The antibody covers a patch of helix, strand and loop on its target, the fervidolysin-like N-terminal prodomain of a protein from the Cyanobacteriota/Melainabacteria group.

Target sequence: MPDSPQHVPNQILLMIKSATSDQEAAAAIAKCGGVIIKQNSNGRLRSVLIEAKDVESTIEQLKLSNCFDAIQPNYISKIPE

Starting antibody Fv: VH: EVQLQQSGAELVRAGSSVKMSCKASGYTFTDHIMNWVKQRPGQGLEWIGYIFTNNGGAKYNEKFKGKTTLTVDKSSSTAYMQLRSLTSEDSAVYFCARVVKDDDGNIKEYWGQGTTLTVSS VL: DISMTQGTSSLSARLGDRVTISCRASQDIYGILNWYQQKPDGTVSLLIYYADKLESGVPSRFSGSGSGTDYSLTISTLEQEDIATYFCQQALIVPFTFGGGTKLEIK

Structure prediction before any mutation:
């Protein structure tokens, strides 16, 4: 059984707060050096997948922005932590 | 001073492969993302992909995903791009570019001088 | 993919003119937009990031503006060294995409 964490390197999943505008979310991601690689199809930034050079430090910066309901590495397996 | 020095011009036959280089100096190679950009003669710029210089993970524009392989050699501070199954459509200037972002969000971007590739039939 | 359209591929202006180059994105890019200059010798450099922020060392006669899908690069007083091709690029989501470029010439 593989040890944790098993995730795609450099990738972070984000769930944007309903009260956070798309502009605010995009700015928060850009400020920490994140690059959006996938977003929901309806043109709103509600759930996005980003890449960043350092997952742990980027997660900490994103938490400080207060724009996101969920911030987590993009896990390869579905085994819960 | 930060510099990106790219390898020299290449003239190659269609169907072959080529590997070009981008050597970085003046900053820590492993802390940054290296982008690659294509420019066909008389045409605009097209993003090929980027590579994380710390772990070699690469993201490709889907248009180039079967054509291009990006790699890094940390010991020589050099990024590489290999193109395979060359056709006349691959004749272009290829640039490497590096974005450096400070804690305040200020961006400094460095570009190599470009490598000209000519594919002959 | 987000397409970027520069409606003018070539533009002629006189020294000292105010020049504006426009760029349109196929969807909202939230100001995550770069402008690049390519000199006639092929050298490419960043001018503007985040739609309106100048990279260090870029002359103050350059400015950027816009939001949503519509963006502009302005040169307040055209100088000889500004002969170049100018590209916009969205940096919001991969694949990063460039406009087709606007070649600026002095008449």
């Amino acid at each position: 059984m593989p040890d944790s964490p098993q995730h795609v390197p450099n990738q972070i999943l984000l769930m944007i707060k309903s009260a956070t505008s798309d502009q605010e979310a995009a700015a928060a991601i850009a400020k920490c050096g994140g690059v959006i690689i996938k977003q929901n199809s309806n043109g709103r930034l509600r759930s996005v997948l980003i890449e960043a050079k350092d997952v742990e430090s980027t997660i900490e910066q994103l938490k400080l922005s207060n724009c996101f309901d969920a911030i987590q590495p993009n896990y390869i397996s579905k085994i819960p932590e | 001073e930060v510099q990106l020095q790219q390898s020299g011009a290449e003239l190659v036959r269609a169907g072959s492969s080529v590997k070009m280089s981008c050597k970085a100096s003046g900053y820590t190679f492993t802390d940054h993302i290296m982008n690659w950009v294509k420019q066909r003669p008389g045409q605009g710029l097209e993003w090929i992909g980027y590579i994380f210089t710390n772990n070699g993970g690469a993201k490709y524009n889907e248009k180039f995903k079967g054509k291009t392989t990006l790699t890094v050699d940390k010991s020589s501070s050099t990024a590489y791009m290999q193109l395979r199954s060359l056709t006349s459509e691959d004749s272009a200037v290829y640039f490497c570019a590096r974005v450096v972002k400070d804690d305040d969000g200020n961006i400094k971007e460095y570009w190599g001088q470009g490598t000209t590739l000519t594919v002959s039939s | 993919d987000i397409s970027m359209t520069q409606g003018t591929s070539s533009l002629s202006a006189r020294l000292g003119d105010r020049v504006t180059i426009s760029c349109r994105a196929s969807q909202d890019i939230y100001g995550i937009l770069n402008w690049y200059q390519q000199k006639p010798d092929g050298t490419v450099s960043l001018l503007i990031y985040y739609a309106d922020k100048l990279e260090s060392g870029v002359p103050s006669r350059f400015s950027g503006s816009g939001s949503g899908t519509d963006y502009s690069l302005t040169i307040s007083t055209l100088e000889q060294e500004d002969i170049a091709t100018y590209f916009c690029q969205q940096a919001l989501i991969v694949p990063f995409t460039f406009g087709g470029g606007t070649k600026l010439e002095i008449k």

Numbering runs sequentially along each chain, and antibody residues are marked heavy or light. The target offers a helical stretch from D22 to K31, a strand with hydrophobic V35, I36 and I37, and a polar region around N10, E51 and K53. The structures and binding effects described here are all computed, and none has been measured. Each variant is compared with the working design, the best so far.

## Heavy 55 and light 93

Heavy N55 hydrogen-bonds to target N10, while light I93 rests against target I36, I37 and Q39. What comes of heavy N55→T + light I93→L?

Predicted affinity falls sharply, and the model cannot place the antibody with confidence. Threonine may be too short to reach N10, or leucine's different branching may fit the strand poorly.

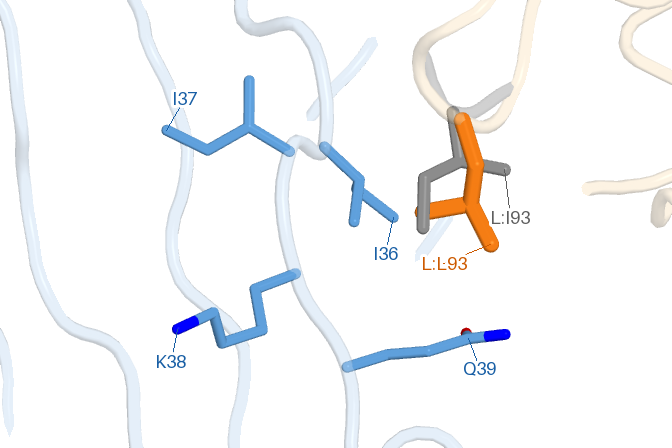
Light I93→L overlaid on the earlier pose near target I36, I37, K38 and Q39, with the old side chain gray, the new one orange and target residues blue. Throughout, dashed lines are the polar contacts of just the one model drawn; the text counts only contacts that most of the models share.

## Heavy 101 and light 94

Heavy K101 lies against target K31 and hydrogen-bonds to the backbone of A30 and K31. Light V94 pairs its backbone with target I36 and touches I37. How does heavy K101→H + light V94→A fare?

It scores below the working design, with no reliable pose. Alanine offers I37 less surface and histidine lacks lysine's reach, but their effects cannot be separated here.

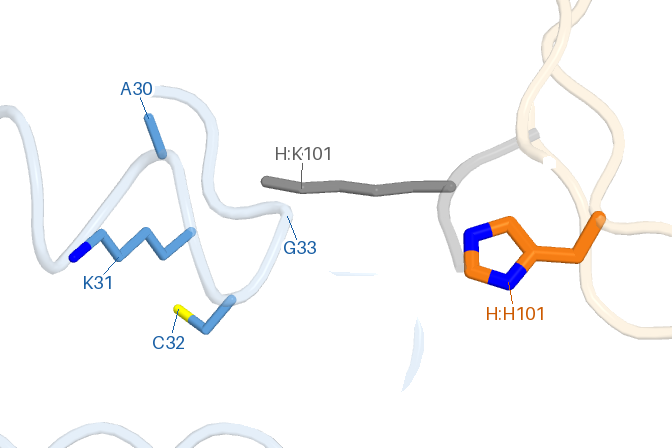
Heavy K101→H overlaid on the earlier pose near target A30, K31, C32 and G33.

## Heavy 50 and light 96

Heavy Y50 leans on target E51 and hydrogen-bonds to it, and light F96 covers target V35. What happens with heavy Y50→N + light F96→P?

The pair is predicted to be very harmful, leaving the binding pose uncertain. Losing both aromatic rings probably hollows out the interface, and proline may also distort its loop.

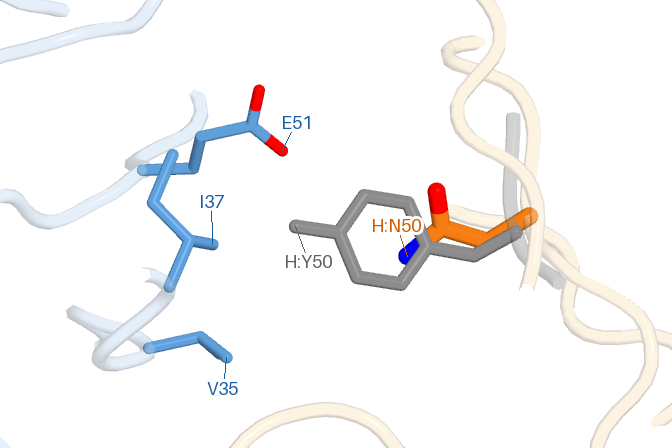
Heavy Y50→N overlaid on the earlier pose near target V35, I37 and E51.

## Heavy 50 and 101, light 30

Light Y30 spreads over target D22, Q23, A26 and L45, hydrogen-bonding to D22, Q23 and the G43 backbone. Heavy Y50 holds target E51, and heavy K101 meets A30 and K31. What does heavy Y50→F + heavy K101→R + light Y30→R do?

Predicted affinity drops steeply, and no dependable pose emerges. Phenylalanine has no hydroxyl for E51, and flexible arginine may be a poor substitute for the flat ring of light Y30.

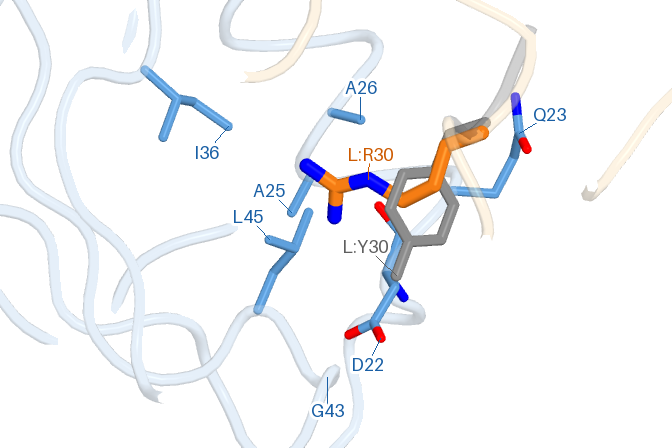
Light Y30→R overlaid on the earlier pose near target D22, Q23, A25, A26, I36, G43 and L45.

## Heavy 50 and light 94

Heavy Y50 sits at target E51, and light V94 at I36 and I37. How do the larger side chains of heavy Y50→W + light V94→Y fit?

This variant scores far below the working design. Its placement is unresolved, so crowding is only a guess. Every replacement tried for heavy Y50 removes its hydroxyl, though always alongside other mutations.

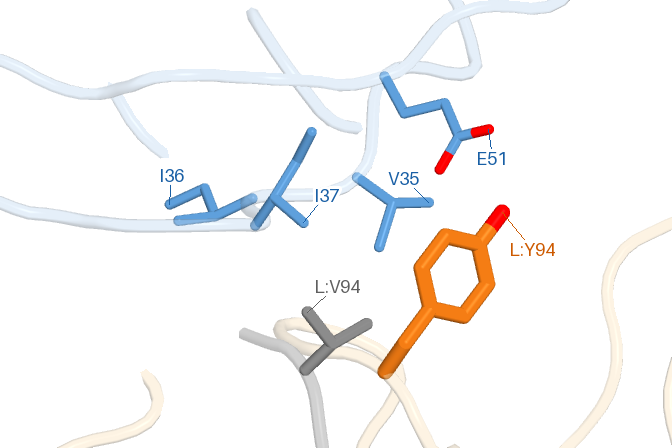
Light V94→Y near target V35, I36, I37 and E51.

## Heavy 59 and light 27

Heavy K59 lies along target I37 and forms a salt bridge with E51, whereas light Q27 only grazes target Q39. Where does heavy K59→Q + light Q27→H lead?

It leads to a large fall in predicted affinity and no trustworthy pose. Neutral glutamine cannot form the salt bridge, which makes it the likelier cause.

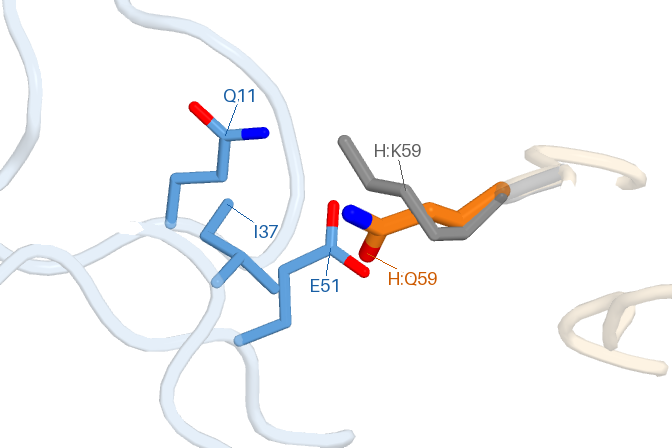
Heavy K59→Q overlaid on the earlier pose near target Q11, I37 and E51.

## Heavy 33 and 57, light 92

Heavy I33 and G57 make no lasting contact with the target. Light L92 touches target I36 and shares a backbone hydrogen bond with it. What follows from heavy I33→R + heavy G57→N + light L92→Y?

Predicted affinity rises greatly, and this becomes the working design. Heavy R33 hydrogen-bonds to the backbone of target G33 and covers V35, while heavy N57 bonds to N10. Light Y92 lacks the old backbone bond but spans target A26, I36 and Q39, hydrogen-bonding to Q39. Heavy Y50 stops packing against E51, and light Y30 leaves L45. Longer side chains reaching unused partners plausibly outweigh these losses, though no single mutation can be credited.

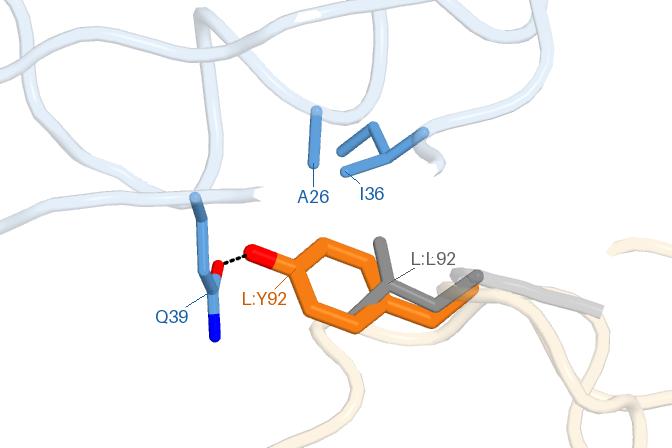
Light L92→Y near target A26, I36 and Q39.

## Heavy 108 and light 31

Neither heavy K108 nor light G31 touches the target consistently. Does heavy K108→S + light G31→V matter?

The pair is predicted to be helpful and joins the working design. Heavy S108 stays clear of the target, light V31 just brushes Q23, and light Y30 loses its backbone bond to Q23. These contacts do not explain the gain.

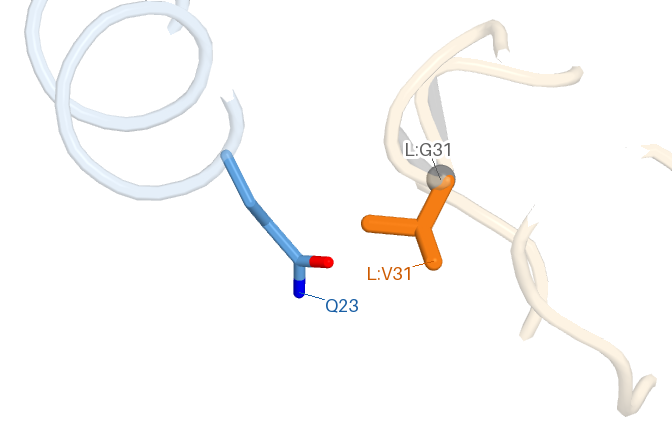
Light G31→V near target Q23.

## Heavy 101 and light 92

Heavy K101 now rests on target K31 and bonds to its backbone, while light Y92 spans A26, I36 and Q39. What is the effect of heavy K101→Y + light Y92→N?

The variant scores far below the working design. Heavy Y101 shifts to target G33, and light N92 scarcely reaches A26 and I36, with no bond to Q39. Asparagine seems too small for that space, although the heavy mutation may contribute.

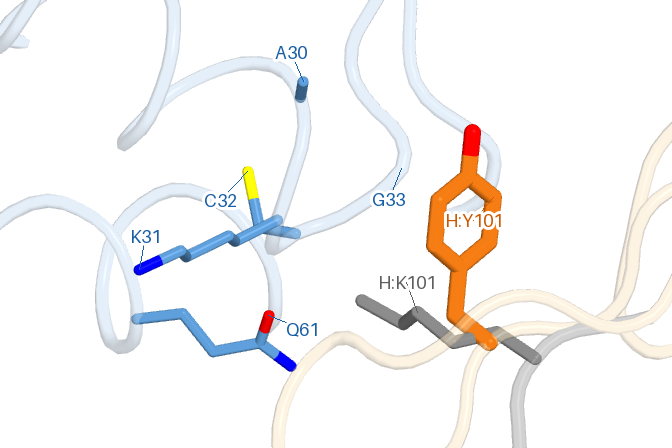
Heavy K101→Y near target A30, K31, C32, G33 and Q61.

## Heavy 32 and light 94

Heavy H32 has no regular target partner, and light V94 still meets I36 and I37. How does heavy H32→Y + light V94→A compare?

It is predicted to be harmful. Heavy Y32 merely skims target K53, and light A94 keeps the backbone bond to I36 but loses I37. The salt bridge from heavy K59 to E51 disappears, as does the bond from heavy K101 to K31. Valine may help brace its neighbours.

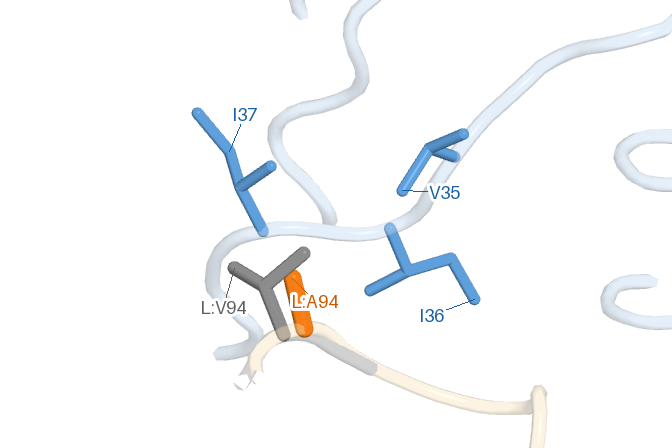
Light V94→A near target V35, I36 and I37.

## Heavy 33 and light 30

Heavy R33 bonds to the backbone of target G33. Light Y30 covers target D22, Q23 and A26 and hydrogen-bonds to D22. What results from heavy R33→I + light Y30→V?

Predicted affinity falls a long way. The restored heavy I33 hardly touches V35, and light V30 retains only its packing against D22. Neither side chain can hydrogen-bond and both have less reach, which probably weakens both sites.

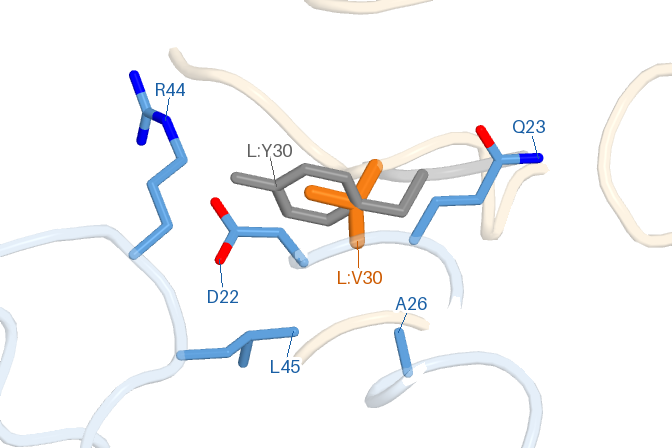
Light Y30→V near target D22, Q23, A26, R44 and L45.

## Heavy 104 and light 94

Heavy D104 has no persistent target contact, while light V94 sits on I37 and pairs with I36. What about heavy D104→K + light V94→A?

This combination is predicted to be very harmful. Heavy K104 finds no partner. Light A94 again keeps only the backbone bond, and heavy K59 again loses its salt bridge. The charge reversal might also disturb the heavy loop, which these contacts would not reveal.

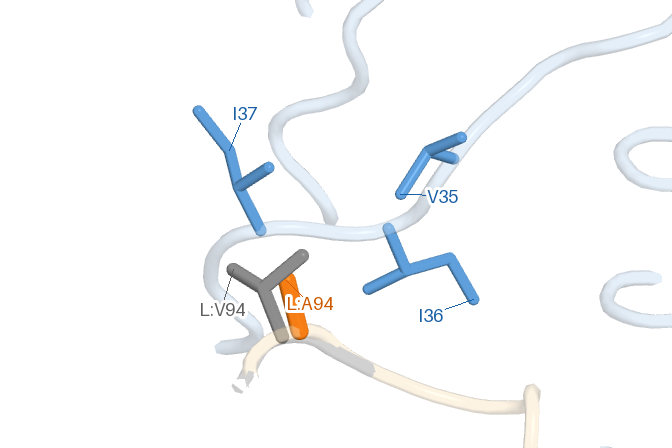
Light V94→A beside target V35, I36 and I37.

## Heavy 31 and light 92

The backbone of heavy D31 hydrogen-bonds to target K53, and light Y92 both packs against the target and bonds to Q39. How does heavy D31→Q + light Y92→Q score?

It scores far below the working design. Light Q92 preserves the Q39 bond but loses the packing, heavy Q31 only grazes K53, and light I93 loses a contact with target K38. As with asparagine, the missing ring at light 92 is a likely cost.

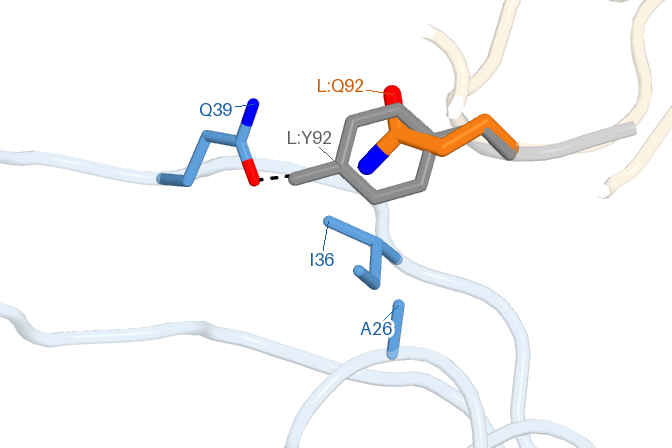
Light Y92→Q near target A26, I36 and Q39.

## Heavy 100, light 53 and 94

Heavy V100 and light K53 lack stable target contacts, unlike light V94 at I36 and I37. What happens under heavy V100→G + light K53→T + light V94→A?

Predicted affinity falls heavily. Heavy G100 and light T53 gain no partners, and glycine may loosen its loop. Light A94 retains its backbone bond, but the I37 contact and the heavy K59 salt bridge vanish once more. That repetition implicates alanine, although it is never tried alone.

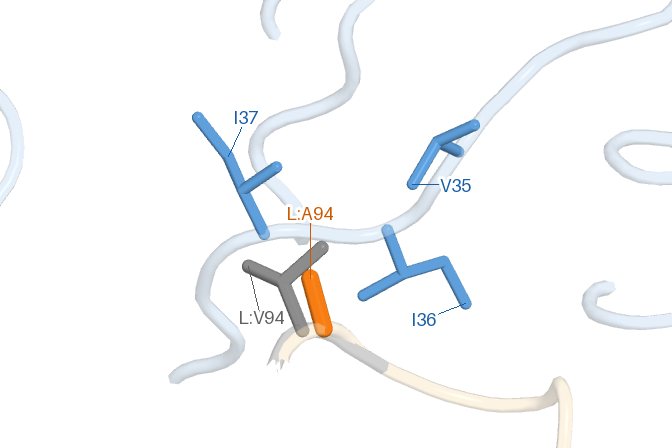
Light V94→A alongside target V35, I36 and I37.

## Heavy 101 and light 53

Heavy K101 lies against target K31 and bonds to its backbone, while light K53 has no settled partner. What does heavy K101→H + light K53→T bring?

Predicted affinity rises, and the variant becomes the working design. Heavy H101 trades K31 for packing on target G33, and light T53 still makes no lasting contact. Less positive charge facing target K31 might help, but the contacts leave the gain unexplained. Both mutations appeared earlier in losing variants, each time with light V94→A, so a loss need not condemn every mutation involved.

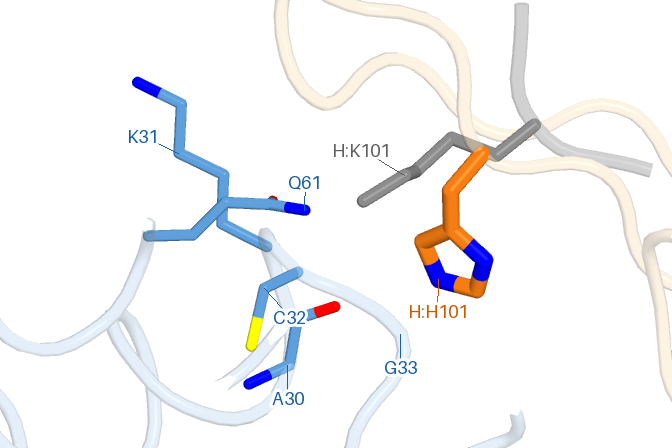
Heavy K101→H near target A30, K31, C32, G33 and Q61.

## What this surface asks of a binder

The best design overall scores far above the start and has a confidently modelled interface. It carries heavy I33→R + G57→N + K101→H + K108→S and light G31→V + K53→T + L92→Y.

Final sequence: VH: EVQLQQSGAELVRAGSSVKMSCKASGYTFTDHRMNWVKQRPGQGLEWIGYIFTNNGNAKYNEKFKGKTTLTVDKSSSTAYMQLRSLTSEDSAVYFCARVVHDDDGNISEYWGQGTTLTVSS VL: DISMTQGTSSLSARLGDRVTISCRASQDIYVILNWYQQKPDGTVSLLIYYADTLESGVPSRFSGSGSGTDYSLTISTLEQEDIATYFCQQAYIVPFTFGGGTKLEIK

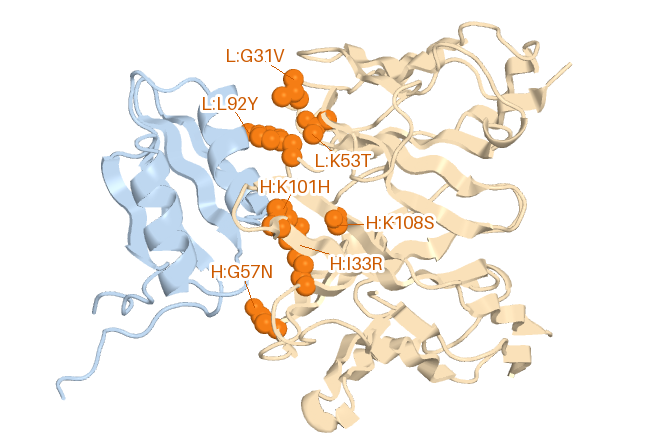
The final complex, with the target pale blue, the antibody pale orange and side chains that differ from the start as orange spheres.

Along the target's strand, the predictions favor hydrophobic cover: light F96 on V35, light I93 and V94 on I36 and I37, and a backbone bond from light V94 to I36. They favor tyrosines that both pack and hydrogen-bond, with light Y92 spanning A26, I36 and Q39, light Y30 at D22 and Q23, and light Y50 at A30.

The polar region appears to want matched partners. Target E51 takes a hydroxyl from heavy Y50 and a positive charge from heavy K59, while N10 takes the amides of heavy N55 and N57, with heavy F52 lying over both target residues. At target G33, heavy R33 supplies a long hydrogen-bond donor and heavy H101 a compact ring.

Since mutations always came in groups, advice on any one position is an inference. The predictions argue against replacing the tyrosines at heavy 50, light 30 and light 92, neutralizing heavy K59, or making light V94 smaller or much bulkier.